Editing a nanobody against a carboxymuconolactone decarboxylase family protein

The target is a carboxymuconolactone decarboxylase family protein from Pseudomonadota, and the sequence shown may be one domain of it.

Target sequence: MTIAEDNWNLIKKFTNLTLEDIEKQFVQIFPDLANKIIDDIYGSAYRRKHISMKTRHLITIGIISAMGGCENQLQFQLKAALSLGITPEEIREAFIQVAVFAGNARAINSATIFHSILTEEKINND

The site is mostly helical and draws on three stretches of the target. One runs from K12 to I29 and includes a loop at T15, N16 and L17. Another, from N72 to G85, mixes nonpolar F76, A80 and L82 with positively charged K79. The third runs from H115 into the C-terminal tail.

Starting nanobody: QVQLQESGGGLVQAGGSLRLSCAASGSVSVSNFAGWYRQAPGKQREFVAISLVNNTEYAGSVKGRFTISRDNAKNTVYLQMNSLEPEDTAVYYCNVDWLLGGYWGQGTQVTVSA

The two are predicted to dock like this:
């Protein structure tokens, strides 16, 4: 319970879902796998401090984009990136890395998904 | 089965206001990422507003005039649209992102007359 609380405090940076919502969704799929995923990501990898959380999440976006076939997770993780304060420009730089090292097809598919999330023209008053 | 139901669209004169609602049902929750998008005739669907964890983003064309909000108790997300202009005429779509997938509504028509 205390361990779940610590993981929950980190999870809240990536999603507005309640703890109950997360448990319901993973219970519908596979409870033991859901607990493993939470422990691996929020109990381990995302607690490491040698790179910032933003940097780690950009790496995650690059990996998921390069893999392909993870479009639902890519959409979620892109919105989570924006929630963490990662800029659209930084996200597009991750797609540049994907293009060079994993191929243009993967990069344009990922950029197309991001475009569907945020088709924003430049905001003048920043 | 309908999981997102938009309402509140209609015909309004320029300068007027409308409030769009998007009610989620079943296992779908508006508590995560919720957004509004629109598609005008002959144009691609474009971003209007999105509610994220610690911030809200608006398209430049609507910033200051539109406000996204949510009521988690009613499982509903809203778009308050003030100072409407003819250029705001479009079908407005609600989008809710669930942890393992996303959902789109069927859309509600907003028409702003000069």
């Amino acid at each position: 319970m205390t361990i779940a609380e610590d993981n929950w405090n980190l999870i809240k940076k990536f999603t507005n879902l309640t703890l109950e919502d997360i448990e319901k969704q993973f219970v519908q799929i596979f409870p033991d796998l859901a607990n493993k995923i939470i422990d691996d990501i929020y109990g381990s990898a995302y607690r490491r401090k040698h790179i910032s959380m933003k940097t780690r999440h950009l790496i995650t976006i690059g990996i998921i984009s390069a893999m392909g076939g993870c479009e639902n997770q890519l959409q979620f993780q892109l919105k989570a990136a924006l929630s963490l304060g990662i800029t659209p420009e930084e996200i597009r730089e991750a797609f540049i890395q994907v293009a060079v090292f994993a191929g243009n097809a993967r990069a344009i598919n990922s950029a197309t998904i991001f475009h569907s999330i945020l088709t924003e023209e430049k905001i003048n008053n920043d | 089965q309908v999981q997102l139901q938009e309402s509140g669209g209609g015909l309004v004169q320029a300068g007027g206001s409308l409030r769009l609602s998007c009610a989620a049902s079943g296992s779908v929750s508006v508590s995560n990422f919720a957004g509004w998008y629109r598609q005008a005739p002959g144009k691609q669907r474009e971003f209007v507003a999105i509610s994220l964890v610690n911030n809200t983003e608006y398209a430049g064309s609507v910033k200051g005039r539109f406000t996204i909000s949510r009521d988690n108790a009613k499982n509903t997300v809203y778009l308050q649209m003030n100072s409407l202009e003819p250029e705001d005429t479009a079908v407005y779509y609600c989008n809710v992102d669930w942890l393992l997938g996303g959902y789109w509504g069927q859309g509600t028509q907003v028409t702003v007359s000069a």

Residues are numbered sequentially along each chain, without an antibody numbering scheme. Each step edits the running best, which at first is the starting nanobody. All structures and outcomes here are predictions, with no affinity measurements behind them.

Problem 1. What does E57L, in the binder's CDR2, do to predicted binding?

Solution. Predicted binding is improved. The glutamate has no consistent partner on the target, whereas leucine rests against target L82 and L118. Trading an unpaired charge for nonpolar contact probably explains the gain. Nearby, binder I50 shifts from target K79 to I117, and binder F33 loses target A80. E57L enters the running best.

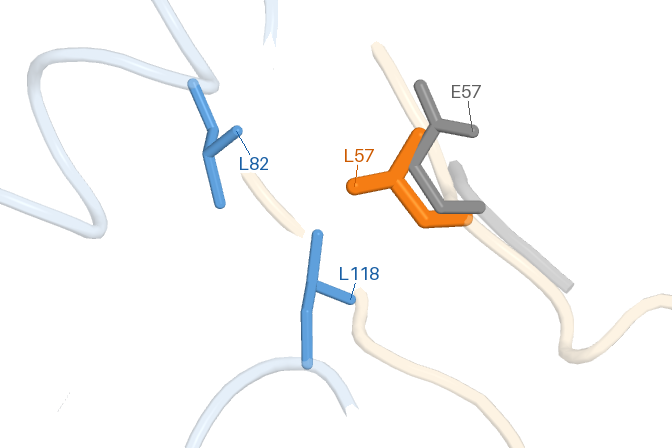
E57L beside target L82 and L118, with the old side chain gray, the new one orange and the target's residues blue. Only one of the repeated predictions is pictured each time, with dashes for its possible hydrogen bonds; a bond that most other predictions lack is treated as absent in the text.

Problem 2. How does the design respond to W98L in CDR3?

Solution. Predicted binding is essentially unchanged. Tryptophan and leucine both lie against target Q25, and binder F33 regains target A80. The large indole ring seems to offer little that leucine cannot supply. The running best keeps W98.

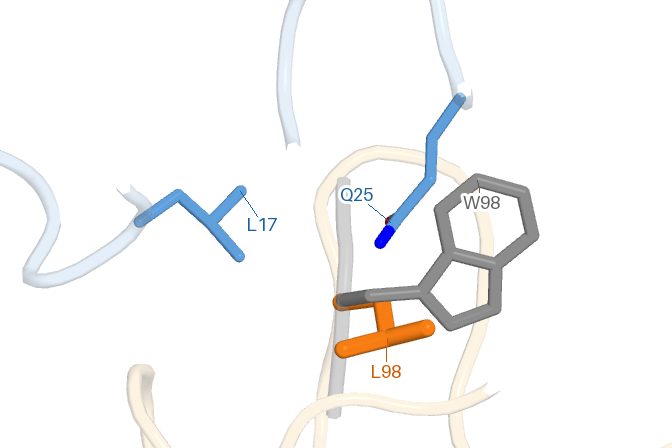
W98L with target L17 and Q25.

Problem 3. S27Y puts an aromatic ring into CDR1. What is the predicted effect?

Solution. The predicted effect is strongly negative. Serine and tyrosine each only graze target Q25, so the local contacts do not explain the drop. Farther away, binder F47 loses its backbone hydrogen bond to target T119 and binder L57 leaves target L82, although binder F33 picks up target A80. The edit may disturb how the whole nanobody sits, and it is dropped.

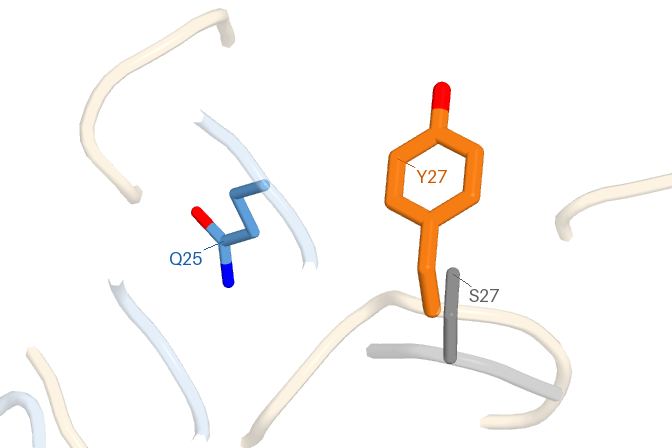
S27Y with target Q25.

Problem 4. D97Q replaces an acid in CDR3 with a longer, neutral amide. Which way does predicted affinity move?

Solution. Predicted affinity increases. Aspartate contacts target K79 and forms a salt bridge with it. Glutamine stays against that lysine, hydrogen-bonds to it, and also reaches target Q75 and F76. Binder I50 meanwhile returns from target I117 to K79. The broader fit appears to outweigh the lost charge pair, perhaps also because an amide is less costly to remove from water than a carboxylate. The running best now carries E57L and D97Q.

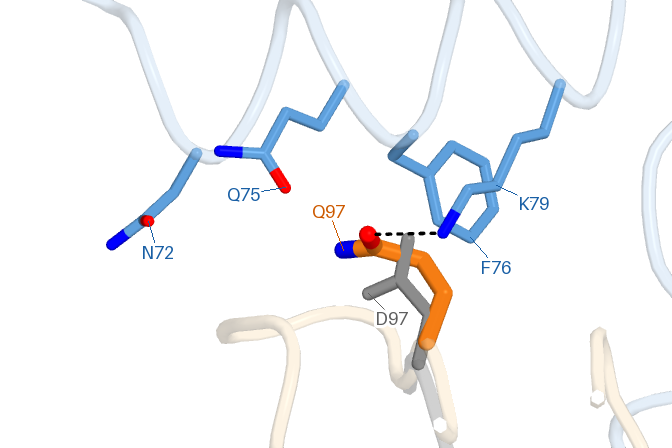
D97Q among target N72, Q75, F76 and K79.

Problem 5. What follows from F33W in CDR1?

Solution. This edit is predicted to weaken binding greatly. Phenylalanine nestles among target F76, K79 and A80, but the tryptophan variant cannot be placed reliably on the target. A likely reading is that the space suits a single ring and is too tight for a fused pair. F33 stays.

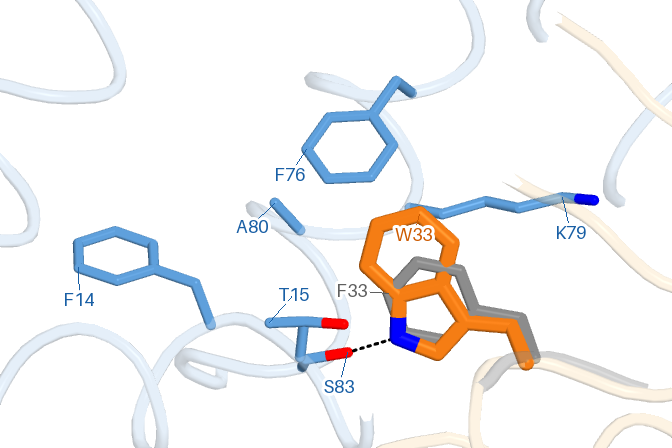
F33W with target residues including F76, K79 and A80.

Problem 6. I50G removes a side chain from CDR2. Is that expected to help or hurt?

Solution. It is expected to hurt badly. Isoleucine leans on target K79, and with glycine no dependable arrangement of the complex emerges. Lysine has a long hydrocarbon stem that a nonpolar neighbor can cover. Glycine may leave that stem exposed while also loosening the binder's backbone. The edit is discarded.

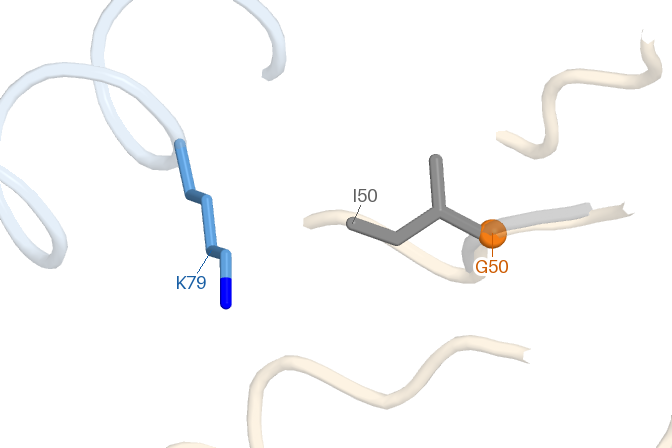
I50G near target K79, with the variant laid onto the earlier design's pose.

Problem 7. How does L100S, in CDR3, compare with the running best?

Solution. Predicted binding is sharply reduced. Both residues make a backbone hydrogen bond to target N72, but serine gives up leucine's contacts with target Q25 and I29. Elsewhere, binder L99 gains target L17 while binder L57 loses target I123. Since the hydrogen bond survives, the missing nonpolar bulk is the more plausible cause. L100 is retained.

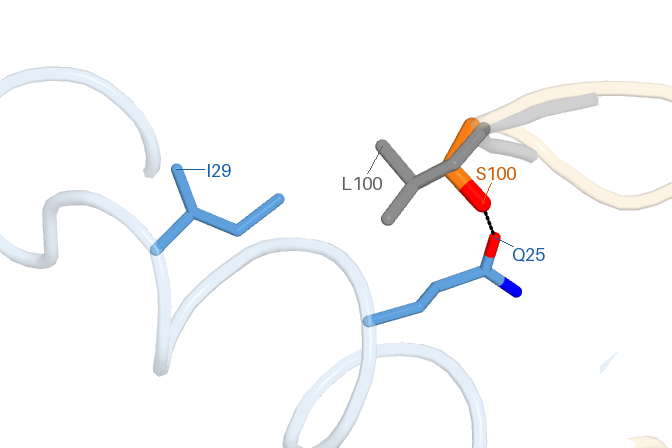
L100S with target Q25 and I29.

Problem 8. What happens when N55G and L57Q in CDR2 are combined with Q97L in CDR3?

Solution. Predicted affinity decreases steeply. In the running best, binder N55 hydrogen-bonds to the backbone of target L82, and binder L57 touches target I123. Binder Q97 lies along target Q75, F76 and K79, with a hydrogen bond to the lysine. The variant has no trustworthy placement, so its contacts are unknown. Glycine and leucine cannot make side-chain hydrogen bonds, and glutamine makes position 57 polar again, but no single edit can be blamed. None is kept.

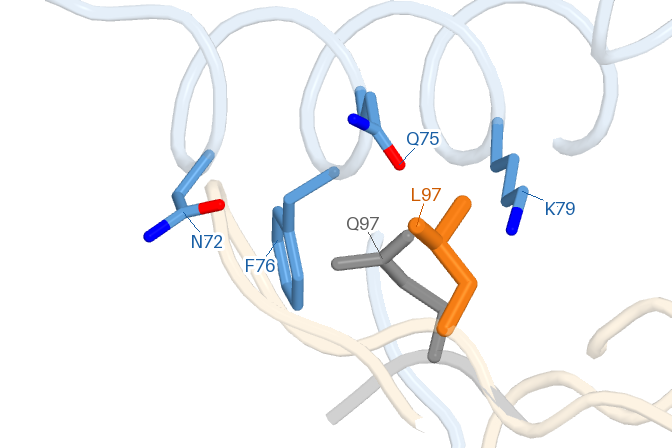
Q97L near target N72, Q75, F76 and K79, with the variant overlaid on the earlier design's pose.

Problem 9. What is the joint effect of N55R and T56H in CDR2 and W98L in CDR3?

Solution. The predicted effect is positive. Binder R55 preserves the hydrogen bond to the backbone of target L82 and adds contact with target S83. Binder H56 brushes target N125, where threonine has no lasting contact. Binder L98 holds on to target Q25 but lacks the contact that tryptophan now makes with target L17. W98L alone is neutral in step 2, which hints that the CDR2 pair contributes, though the background differs and neither edit is isolated. All three join E57L and D97Q in the running best.

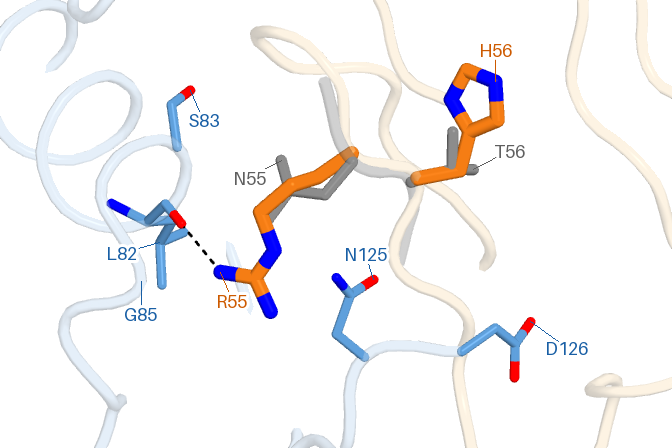
N55R and T56H with target L82, S83, G85, N125 and D126.

Problem 10. Q97D restores the starting residue at this CDR3 position. How does it fare?

Solution. The reversal is predicted to weaken binding severely. Glutamine spans target Q75, F76 and K79 and hydrogen-bonds to the lysine, while the aspartate variant finds no convincing position on the target. The direction agrees with step 4. Yet earlier designs do form a modelled interface with aspartate, so its cost seems to depend on the other edits present. Q97 remains.

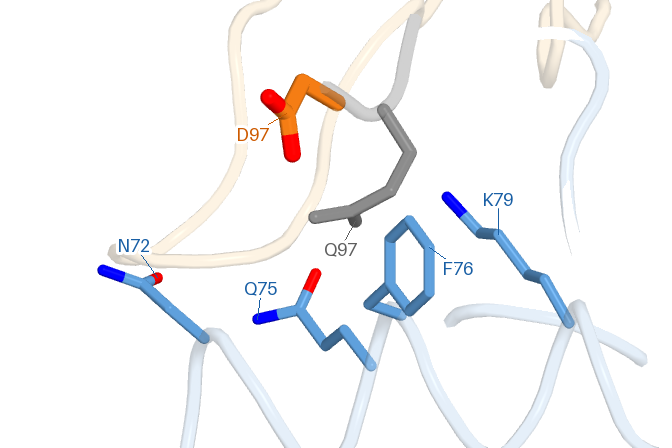
Q97D near target N72, Q75, F76 and K79, with the variant set onto the earlier design's pose.

Problem 11. Does L52Y, in CDR2, change predicted binding?

Solution. Yes, predicted binding is much reduced. Leucine sits against target K79, L82 and S83 and makes a backbone hydrogen bond to target N16, linking two stretches of the site. With tyrosine, the geometry of the complex is uncertain. Its long, rigid, polar-tipped side chain may not fit this junction. The running best keeps L52.

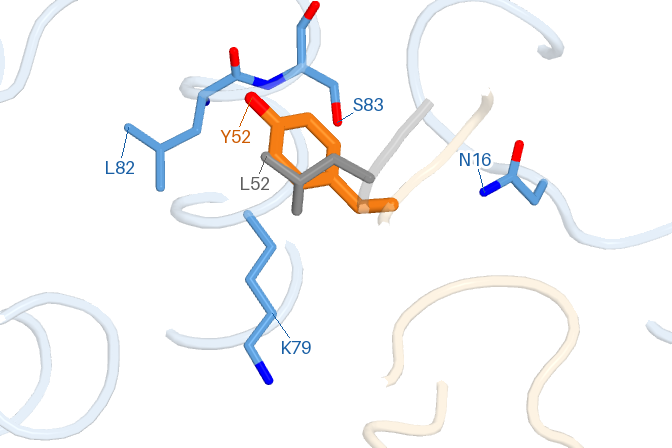
L52Y near target N16, K79, L82 and S83, with the variant laid onto the earlier design's pose.

Problem 12. N32Q lengthens a CDR1 amide by one carbon. What is the result?

Solution. Predicted affinity decreases by a wide margin. Asparagine hydrogen-bonds to target T15 and, through backbone atoms, to target N16, while touching target L17. Glutamine keeps the L17 contact but exchanges those bonds for one to target Q25. Binder S29 gains a hydrogen bond to target D21, and binder Q97 loses its bond to target K79. Hydrogen bonds depend on distance and angle, so the longer amide probably overshoots the target loop. The edit is not adopted.

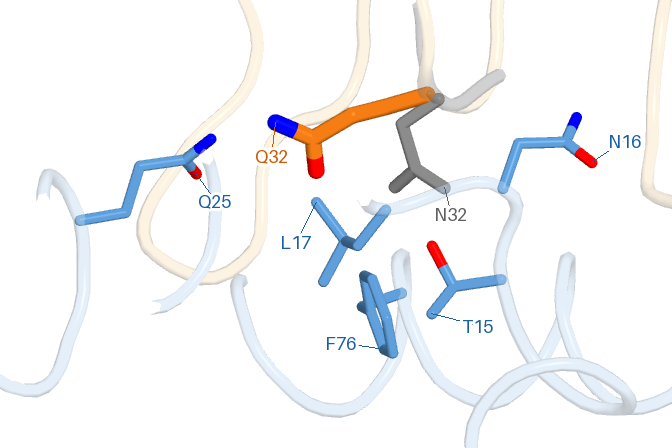
N32Q with target T15, N16, L17, Q25 and F76.

Problem 13. What should be expected of L99T in CDR3?

Solution. It is expected to hurt a great deal. Leucine reaches into a hydrophobic cluster of target L17, F26 and F76, with backbone hydrogen bonds to target Q25 and Q73. The threonine variant cannot be positioned with any certainty. Being shorter and partly polar, threonine presumably fills the cluster poorly. L99 stays.

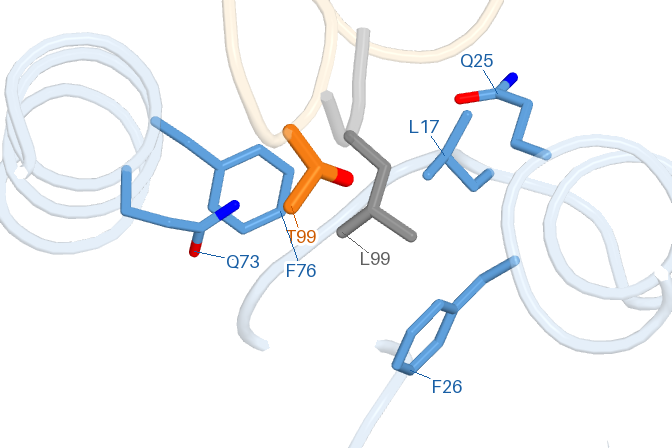
L99T near target L17, Q25, F26, Q73 and F76, with the variant overlaid on the earlier design's pose.

Problem 14. I50L moves the branch point of a CDR2 side chain. What does that do?

Solution. Predicted affinity stays about level. Isoleucine's firm contact with target K79 gives way to glancing contacts with target K79, L82, I117 and L118, and binder A59 loses target E120. Set beside I50G, this suggests that aliphatic bulk matters more here than exact shape. With no gain, the running best keeps I50.

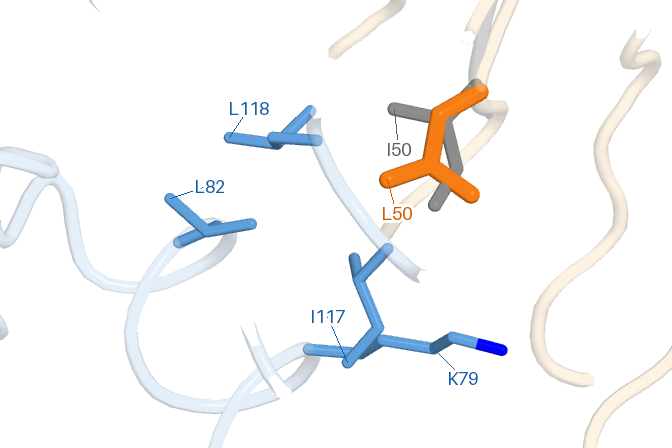
I50L with target K79, L82, I117 and L118.

Problem 15. How does V53W, in CDR2, affect the design?

Solution. The predicted effect is negative and large. Valine fits against target K13, F14, T15 and S83, with a backbone hydrogen bond to that serine. The tryptophan variant yields no reliable complex, plausibly because its rings crowd a space that valine already fills. The edit is set aside.

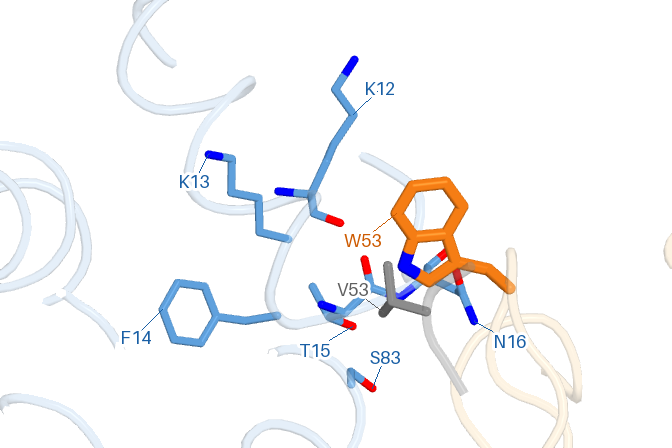
V53W near target K12 through N16 and S83, with the variant set onto the earlier design's pose.

Problem 16. What comes of making F33W in CDR1, L52F in CDR2 and L99F in CDR3 together?

Solution. The combination is predicted to weaken binding drastically. Beforehand, binder F33 meets target T15, F76, K79 and A80, binder L52 meets target K79, L82 and S83, and binder L99 meets target L17, F26 and F76. Afterward, the placement is too doubtful to assign contacts. Every edit adds bulk, so crowding is a reasonable guess. F33W already does badly alone in step 5, so this step says little about either new phenylalanine. The running best stands.

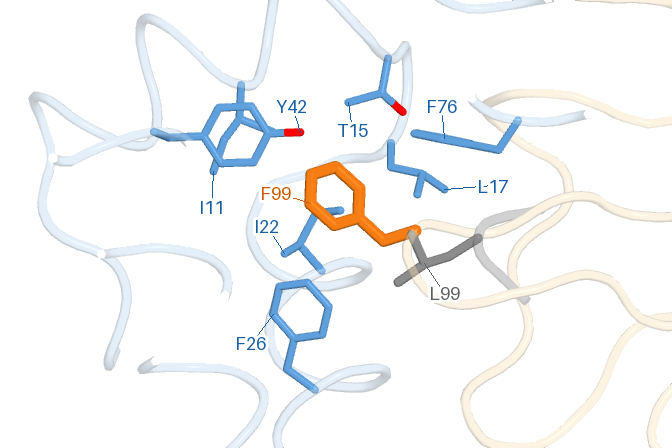
L99F with target residues including L17, I22, F26, Y42 and F76.

Problem 17. Where do V53P and H56T in CDR2, together with Q97T in CDR3, leave predicted binding?

Solution. Predicted binding is reduced. Binder P53 touches target T15, N16 and S83, but lacks valine's contacts with target K13 and F14 and its backbone hydrogen bond to target S83. Binder T56 replaces a faint contact with target N125 by a backbone hydrogen bond to target D126. Binder T97 keeps target F76 and the bond to K79 but no longer reaches Q75.

Elsewhere, binder N32 and L52 lose hydrogen bonds to the target's T15 and N16 loop. Binder S29 and S31 gain bonds to target D21 and N16 respectively, and binder L100 gains contact with target Q25. Proline restricts the backbone and has no amide hydrogen, which could underlie the rearrangement, but the edits cannot be separated. None is carried forward.

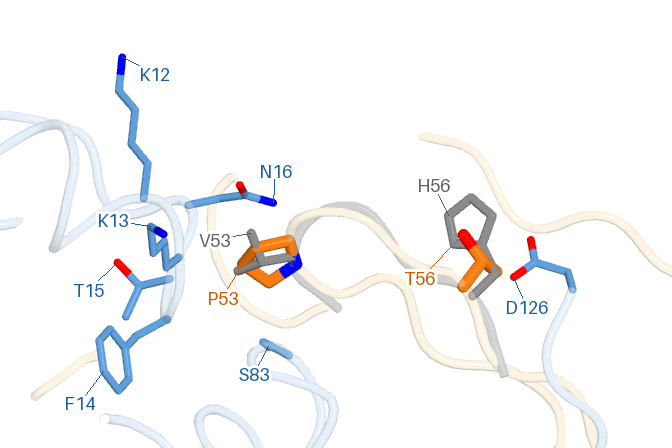
V53P and H56T with target K12 through N16, S83 and D126.

The overall best is the design from step 9, carrying N55R, T56H, E57L, D97Q and W98L. Its predicted binding is greatly improved over the start, and its interface is modelled with confidence.

Final nanobody: QVQLQESGGGLVQAGGSLRLSCAASGSVSVSNFAGWYRQAPGKQREFVAISLVNRHLYAGSVKGRFTISRDNAKNTVYLQMNSLEPEDTAVYYCNVQLLLGGYWGQGTQVTVSA

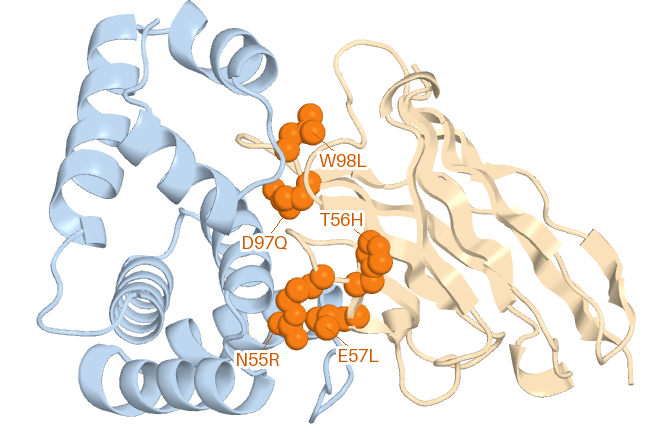
The whole final complex, with the target pale blue, the binder pale orange and the side chains that differ from the start as orange spheres.

The predictions favor a binder that surrounds target K79 with both nonpolar and neutral polar groups. Binder F33, I50 and L52 lie against this lysine, while binder N95 and Q97 hydrogen-bond to it. Glutamine is preferred to aspartate at 97, and either isoleucine or leucine serves at 50. Toward the target's N-terminal stretch, the favored binder residues are a short amide at 32, a compact valine at 53, and leucine at 99 for the cluster of target L17, F26 and F76. Leucine also outperforms serine at 100, although only its backbone hydrogen bond appears in the final interface.

There is more room for change at binder positions 55 to 57 and 98. Leucine is favored over glutamate at 57, position 98 accepts leucine or tryptophan, and R55 and H56 are supported only as part of a group. Binder framework residues Y37, F47 and K63 engage the target's C-terminal stretch, but no step tests them. The predictions argue against larger aromatic residues at binder positions 27, 33, 52 and 53, against lengthening the amide at 32, and against stripping nonpolar bulk from 50, 99 or 100.